User: The target is epidermal fatty acid-binding protein.

Target sequence: SSVGVNMAMRKMGSMAKPDVHICKDGDTITVKTESTFKNSQFSFKLNEKFEENTLDGRKTQTLITLTDDNTLHQLQTWDDKESTITRKTMDGKLVVECIMNGVKCTRVYQKA

Starting minibinder: QEIIKFSSDDNLIEFLEKLISAIFDKLKPKAKNKEDAEEKAQEIYKEYSPLVQDDPELLIVFRDSLREKLLNQ

Backbone model:
């Protein structure tokens, strides 16, 4: 059953939504995420591979590219595996698609 | 390819249940005891956590839900 999921989600429902801050300094882009459970920060340059410590605990070789004016493509590779994340803005929405092992998750967020 | 969609108007519990069901339909995992269930839940988590990697609260619930589903088979 989903009892454990329901209990955890009730705790999360009483918390503030995470804040995301994105800034650019020269060629370096920094993303800072603040939430009740975890704060994180990482920096990268477009079109340049870097080592990423992901929120889910992987250490990946990561390449982030801008495939058009509104779409970021993130390729992560580790241990002969790969995952892709595509982030696209359109019509006041953020569409995030993640692909791993033949499963695709699409999440749509509205502008707050 | 299995496609699982969430919208900000949707129930995150429903999203996770759909995701976990799809994973279990694919892998059909079984656990012999509590220790085995925890080990297998961690293995499944490592394989599929990239799908929810941007949401630290969802990551916690995902791991817990995998363990609970294995224990309650």
């Amino acid at each position: 059953s989903s009892v454990g999921v329901n209990m955890a989600m009730r705790k999360m429902g009483s918390m503030a939504k995470p804040d995301v801050h994105i800034c650019k300094d020269g060629d370096t882009i920094t993303v800072k995420t603040e939430s009740t459970f975890k704060n994180s920060q990482f920096s990268f340059k477009l079109n340049e591979k870097f080592e990423e410590n992901t929120l889910d605990g992987r250490k990946t070789q990561t390449l982030i590219t801008l495939t058009d004016d509104n779409t970021l493509h993130q390729l992560q590779t580790w241990d002969d595996k790969e995952s892709t994340i595509t982030r696209k803005t359109m019509d006041g929405k953020l569409v995030v698609e993640c692909i791993m092992n033949g499963v695709k998750c699409t999440r749509v967020y509205q502008k707050a | 390819q299995e496609i699982i969609k969430f919208s900000s108007d949707d129930n995150l519990i429903e999203f996770l249940e759909k995701l976990i069901s799809a994973i279990f339909d694919k892998l059909k995992p079984k656990a012999k005891n509590k220790e085995d269930a925890e080990e297998k839940a961690q293995e499944i988590y490592k394989e599929y956590s990239p799908l929810v990697q941007d949401d630290p609260e969802l990551l916690i619930v995902f791991r817990d839900s995998l363990r609970e589903k294995l224990l309650n088979q």

All structures and binding outcomes here are predicted, not measured.

How does the first round, E17A/L51M, affect the bound state?

Reply: It is predicted to be greatly destabilised, so the starting binder remains the working design. In helix 2, L51 lies against the target's C98, I99, M100, V103 and C105; methionine trades I99 for K104. Position 17 in helix 1 has no lasting contact either way. The pose shifts, and the binder's strand pairs with target I22 and K24 instead of G102 and K104. Branched leucine may fit this hydrophobic patch better, but neither edit is tested alone.

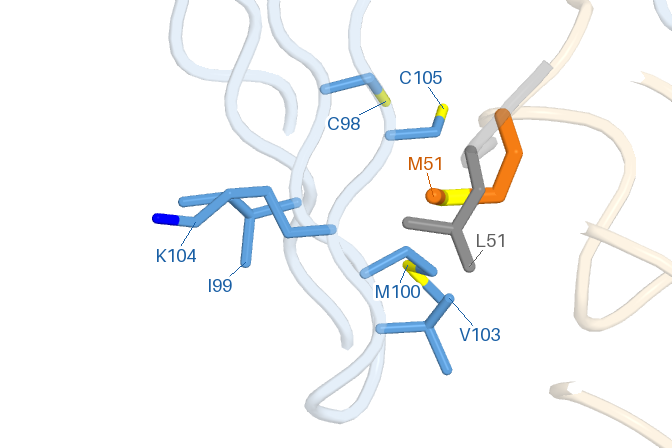
L51M, with the old side chain gray, the new one orange, and target residues including C98, M100 and C105 blue. Dashes in these pictures mark polar contacts in a single prediction; some don't hold up in repeat predictions, and the text doesn't count them.

User: Does V61F make the association less stable?

Reply: No, predicted stability is about the same, and the edit is left out. Valine in helix 3 touches target M9 and M12, while phenylalanine touches M12 and F37, apparently an even exchange of hydrophobic contacts.

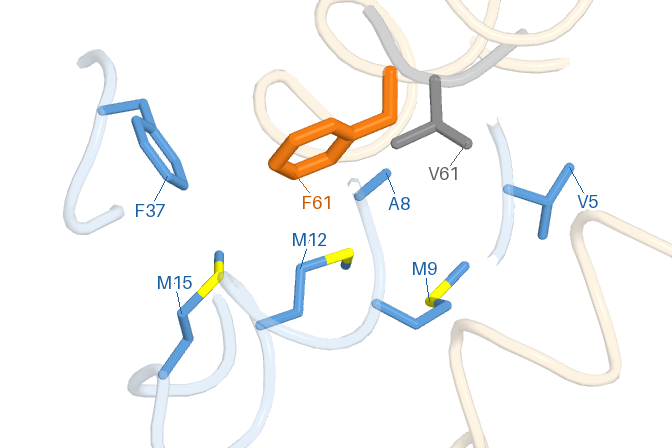
V61F with target M9, M12 and F37.

User: Does L51Y outperform the working design?

Reply: No, it is predicted to underperform, so L51 stays. Tyrosine adds hydrogen bonds with target M100 and R107 but loses C98 and I99, and the binder's strand loses some pairing. The patch may suit a compact aliphatic side chain better than a bulky ring.

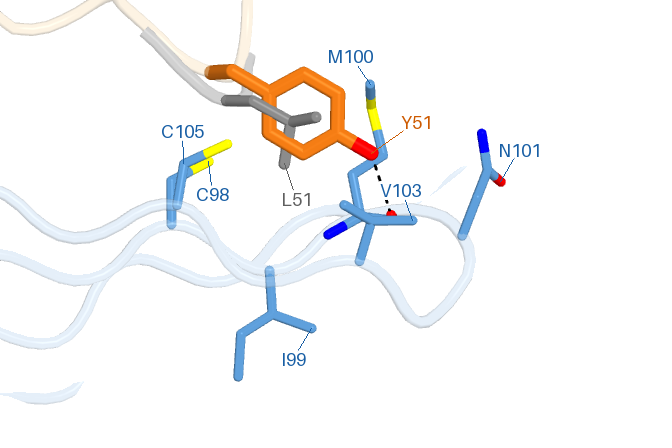
L51Y with target C98, I99, M100 and C105.

User: Would dropping L19M mean missing a better binder?

Reply: Yes, it is predicted to bind better and becomes the working design. Both side chains reach from helix 1 to target C105, so that contact alone doesn't explain the gain. The pose shifts, pairing the binder's strand with target I22 and K24 instead of G102 and K104. Flexible methionine may suit this arrangement, though a similar shift accompanies the first round's large loss.

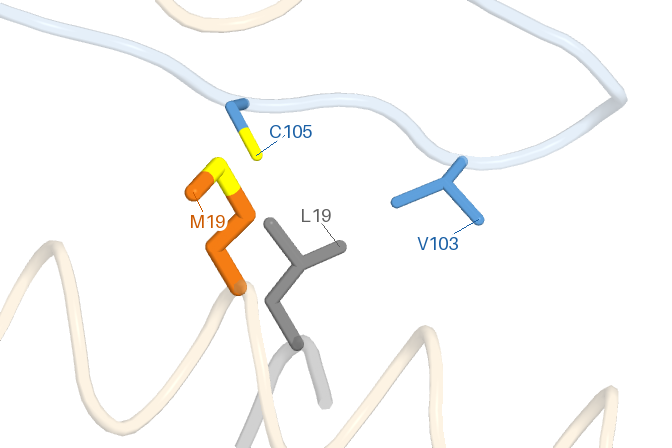
L19M with target V103 and C105.

User: What does S8P/I13K do to the bound state?

Reply: It is essentially unaltered in the prediction, and neither edit is kept. Proline in the strand loses serine's backbone hydrogen bond to target P18, but still rests on P18 and Y109 and adds K17. In helix 1, lysine preserves isoleucine's contact with target M9, perhaps through its hydrocarbon stem.

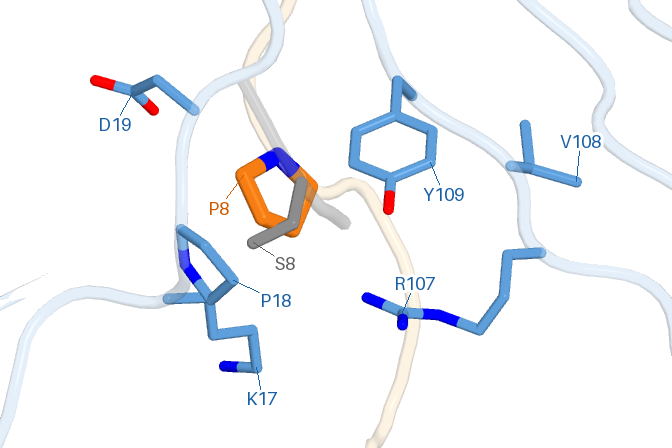
S8P with target K17, P18 and Y109.

User: Is the association less stable with D64V?

Reply: No, computed stability is similar, and D64 stays. Valine removes a salt bridge from helix 3 to target K11 and finds no lasting partner, suggesting that this charge pair contributes little.

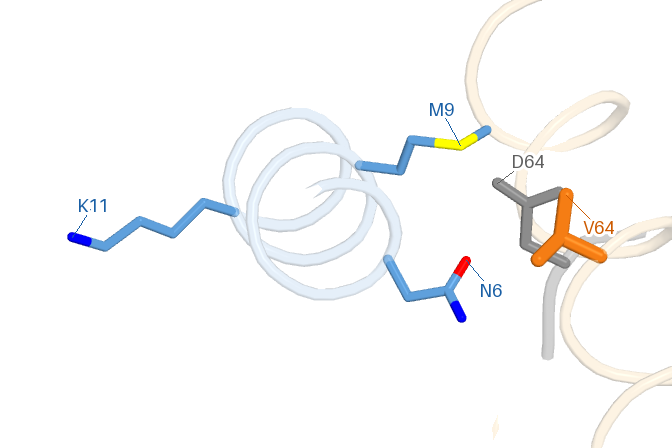
D64V with target N6, M9 and K11.

User: Does D54E/D64E bind better than the working design?

Reply: No, they are expected to perform alike, so both aspartates remain. The binder's loop residue D54 only grazes target T33, L55 and R87, whereas the longer glutamate forms a salt bridge with R87. Binder E64 loses the bridge to target K11. The changes may cancel, or both may be minor.

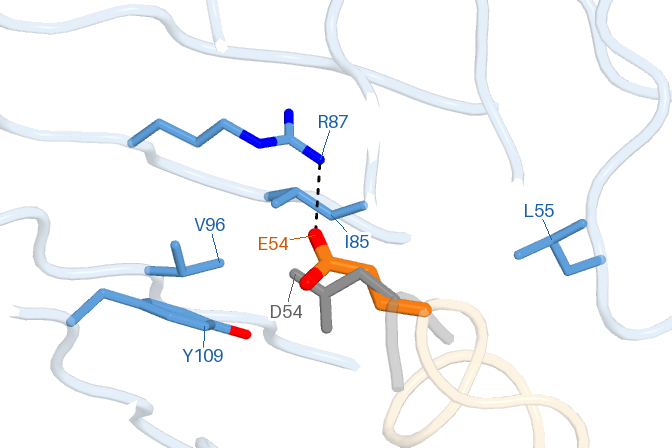
D54E with target L55 and R87.

User: I'm tempted to drop S49A. Would I miss a better binder?

Reply: No, predicted binding is about the same, so it can go. Alanine in helix 2 still sits against target D56 without serine's hydrogen bond, which suggests that the hydroxyl is dispensable.

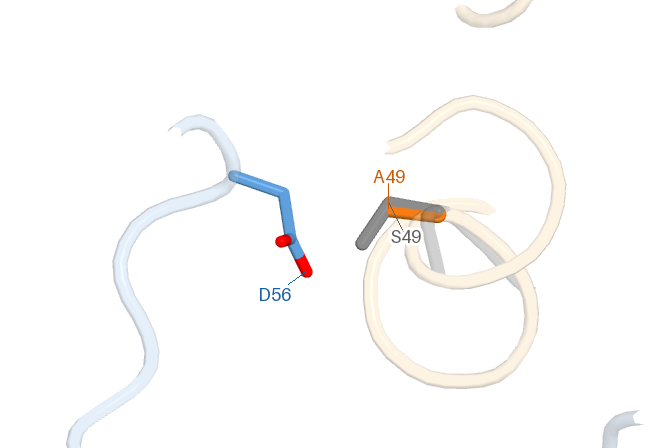
S49A with target D56.

User: How would you characterise the impact of L16K?

Reply: The modelled bound state is destabilised, so L16 stays. Neither residue at this helix 1 position contacts the target consistently, making the effect probably indirect: a charge may disturb the binder's own hydrophobic packing. Despite some new contacts elsewhere, binder L12 and I13 lose target M12 and M9, and binder D9 loses its backbone bond to target V108.

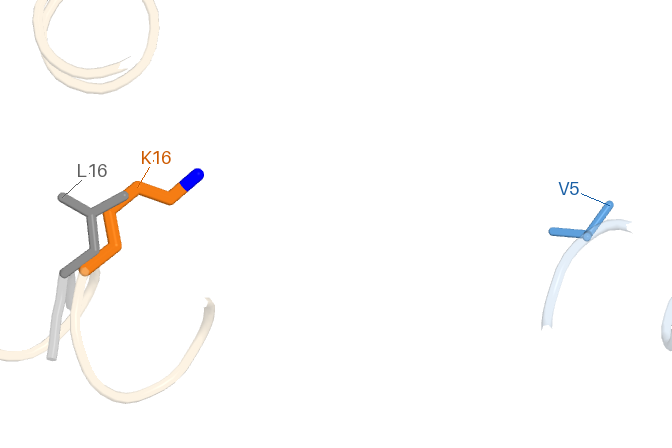
L16K with target V5.

User: Does I3L weaken the association?

Reply: No, predicted stability hardly changes, and I3 is retained. Leucine in the strand keeps the contact with target C23 and adds H21, while some contacts with target M12 and M15 disappear elsewhere. Either aliphatic shape seems acceptable.

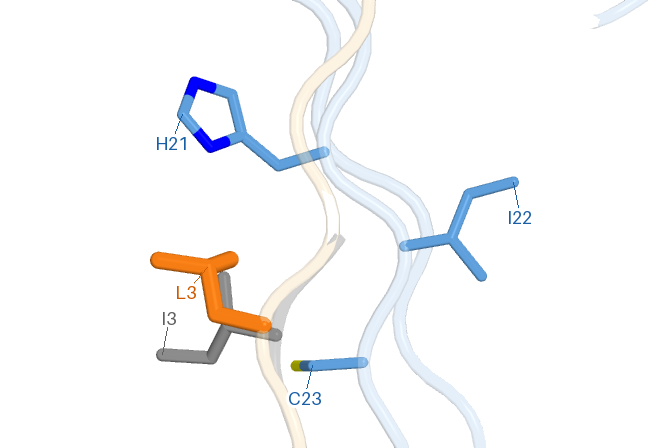
I3L with target H21 and C23.

User: Does E2Q/N72G outperform the working design?

Reply: No, they perform alike in the prediction, and neither edit carries forward. Strand position 2 bonds to target K24 through its backbone, which glutamine does too. In helix 3, N72 only brushes target V3 and G4, so glycine presumably has little to lose.

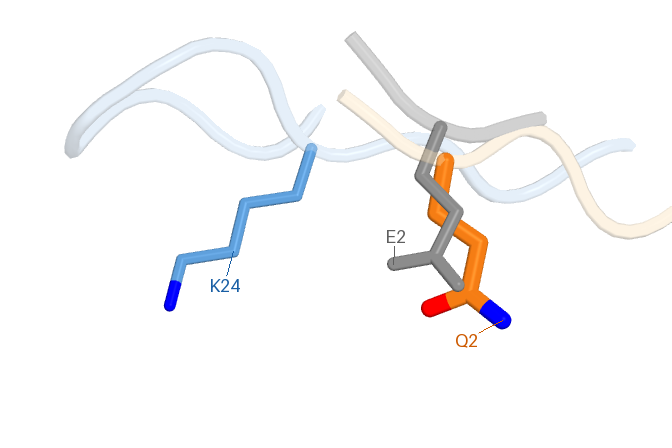
E2Q with target K24.

User: Would skipping E17S cost me a better binder?

Reply: No, expected binding is similar, so E17 remains. In the working design, this glutamate leans on target V5, while the shorter serine scarcely reaches V5 and M9. That contact appears to matter little.

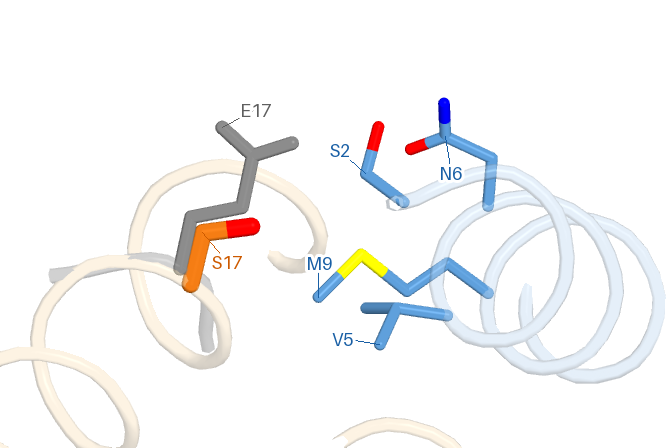
E17S with target V5 and M9.

User: How does F6Y affect the bound state?

Reply: Its computed stability is about the same, and F6 stays. Both rings lie against target K93, L94, Y109, Q110 and K111, with the strand backbone bonded to target V20. The shared aromatic ring probably does the work, with no evident benefit from the hydroxyl.

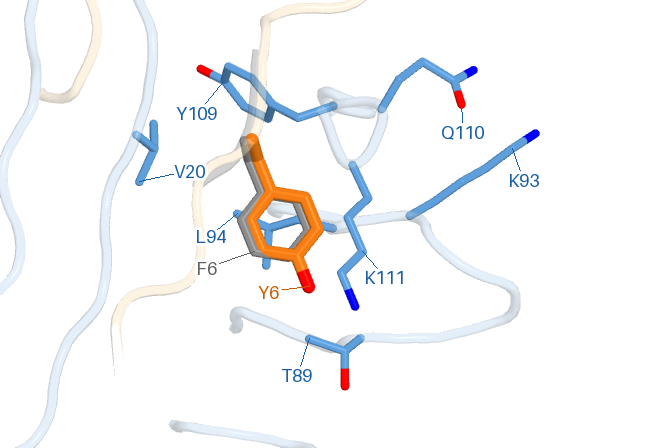
F6Y with target V20, K93, L94 and Y109.

User: Does K26E/D54F make the association less stable?

Reply: Yes, it is predicted to be less stable, and both edits are set aside. Reversing the charge at position 26 in helix 1 removes a hydrogen bond to the backbone of target N101. Phenylalanine in the loop settles against target V96, C98, C105 and R107, while binder F15 loses R107. The lost bond or crowding by the ring could be responsible; this round cannot separate them.

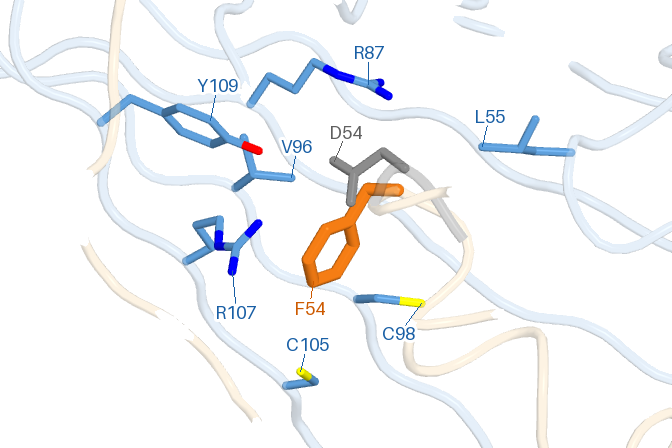
D54F with target V96, C98, C105 and R107.

User: Does D9E/E47Q beat the working design at binding?

Reply: No, the two are predicted to be comparable, so nothing changes. The longer E9, in a loop, keeps its backbone bond to target V108 and adds a salt bridge to K93 and a hydrogen bond to Q110. Q47 in helix 2 bonds to target N101 through its own backbone. The extra polar contacts bring no net gain, perhaps because water competes for them.

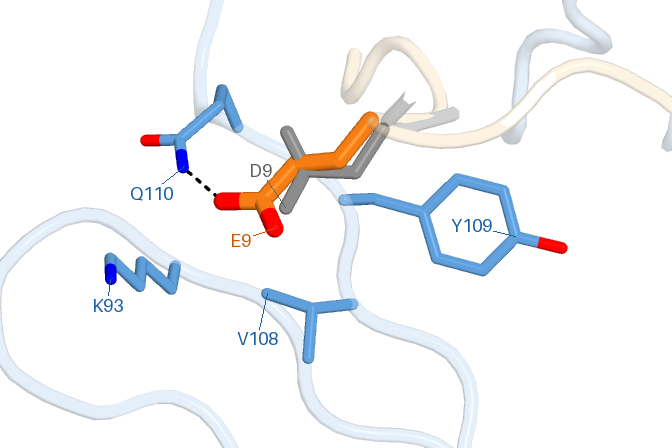
D9E with target K93, V108 and Q110.

User: If I drop E47Y, am I passing up a better binder?

Reply: No, modelled binding is about the same, so drop it. Like glutamine, tyrosine uses its backbone to bond with target N101, which may explain why such different side chains are tolerated.

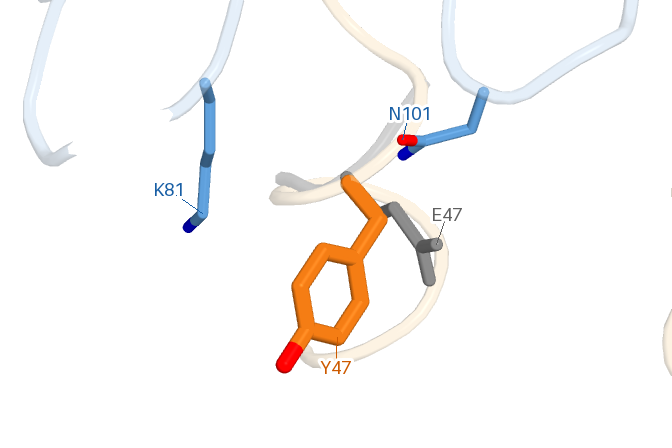
E47Y with target K81 and N101.

User: What is the impact of E2V/P50V on the bound state?

Reply: It is predicted to be destabilised, and neither edit is kept. V2 preserves the strand's backbone bond to target K24. In helix 2, P50 nestles against target R58, W78 and M100; valine gains a backbone bond to D56 but loses W78. Losing proline's rigidity and its fit against tryptophan is a plausible cause, though the paired edits leave this uncertain.

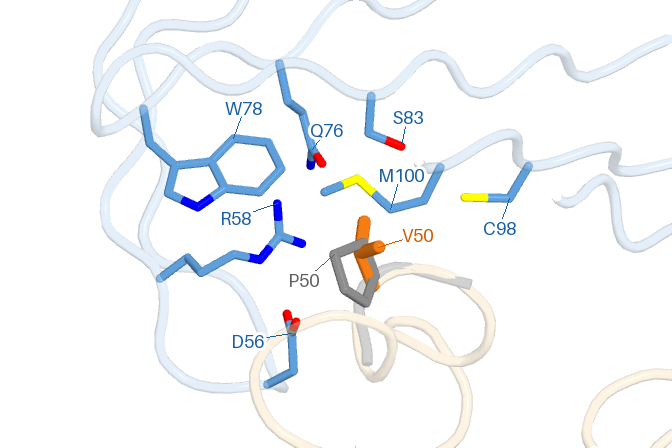
P50V with target D56, R58, W78 and M100.

User: Does S8P/S65A make the association less stable?

Reply: No, it is predicted to become more stable, and both edits join the working design. Proline again gives up the backbone bond to target P18 while touching K17, P18 and Y109. In helix 3, S65 only skims target G4, V5 and A8, whereas alanine rests on V5. Binder K5 also gains a salt bridge to target D19, though that appears in rounds without improvement too. Nonpolar, helix-favoring alanine may help, since S8P/I13K makes no difference, but neither edit is tested alone.

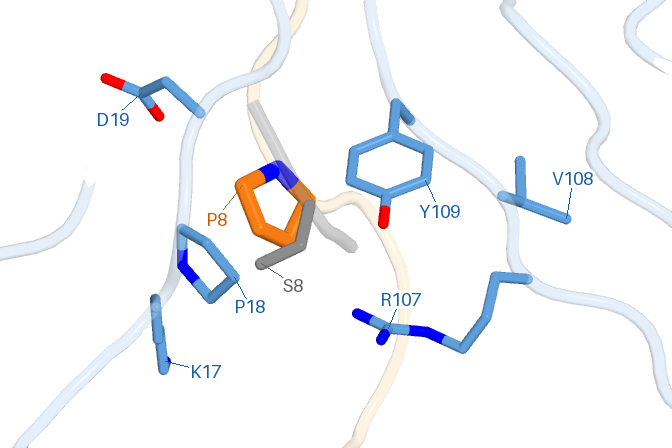
S8P with target K17, P18, D19 and Y109.

User: Which design is best overall?

Reply: The one carrying S8P/L19M/S65A, which is predicted to bind better than the start and has a confidently modelled interface.

Its sequence: QEIIKFSPDDNLIEFLEKMISAIFDKLKPKAKNKEDAEEKAQEIYKEYSPLVQDDPELLIVFRDALREKLLNQ

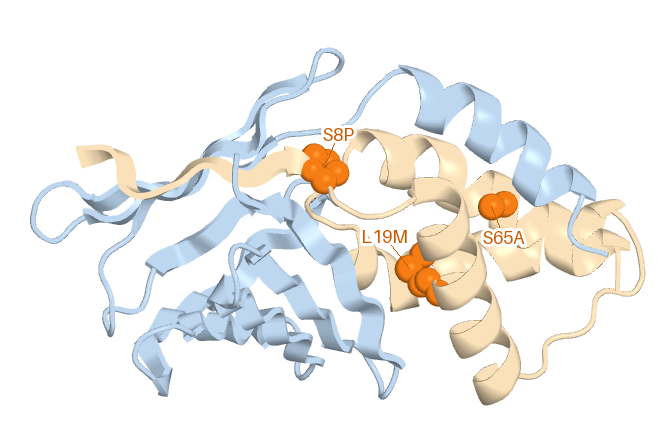
The final complex, with the target pale blue, the binder pale orange, and the S8P/L19M/S65A side chains as orange spheres.

User: What does this target want from a binder?

Reply: The predictions favor a binder strand that pairs through its backbone with target V20, I22, Q110 and A112, with an aromatic ring at binder position 6. They also favor nonpolar cover around target C105, supplied by binder F15, methionine at 19 and leucine at 51, with P50 against target W78. Binder I13, L16, L58 and V61 cover the target's helical M9 and M12. Proline at 8 and alanine at 65 are favored as a pair. Around these contacts, binder D10, D54 and D55 offer negative charges to target R107 and R87.

Binder positions 3, 47, 49, 61 and 64 tolerate the substitutions tried, and extra contacts alone do not ensure better predicted binding. The predictions argue against tyrosine at 51, lysine at 16, and the combinations K26E/D54F, E2V/P50V and especially E17A/L51M.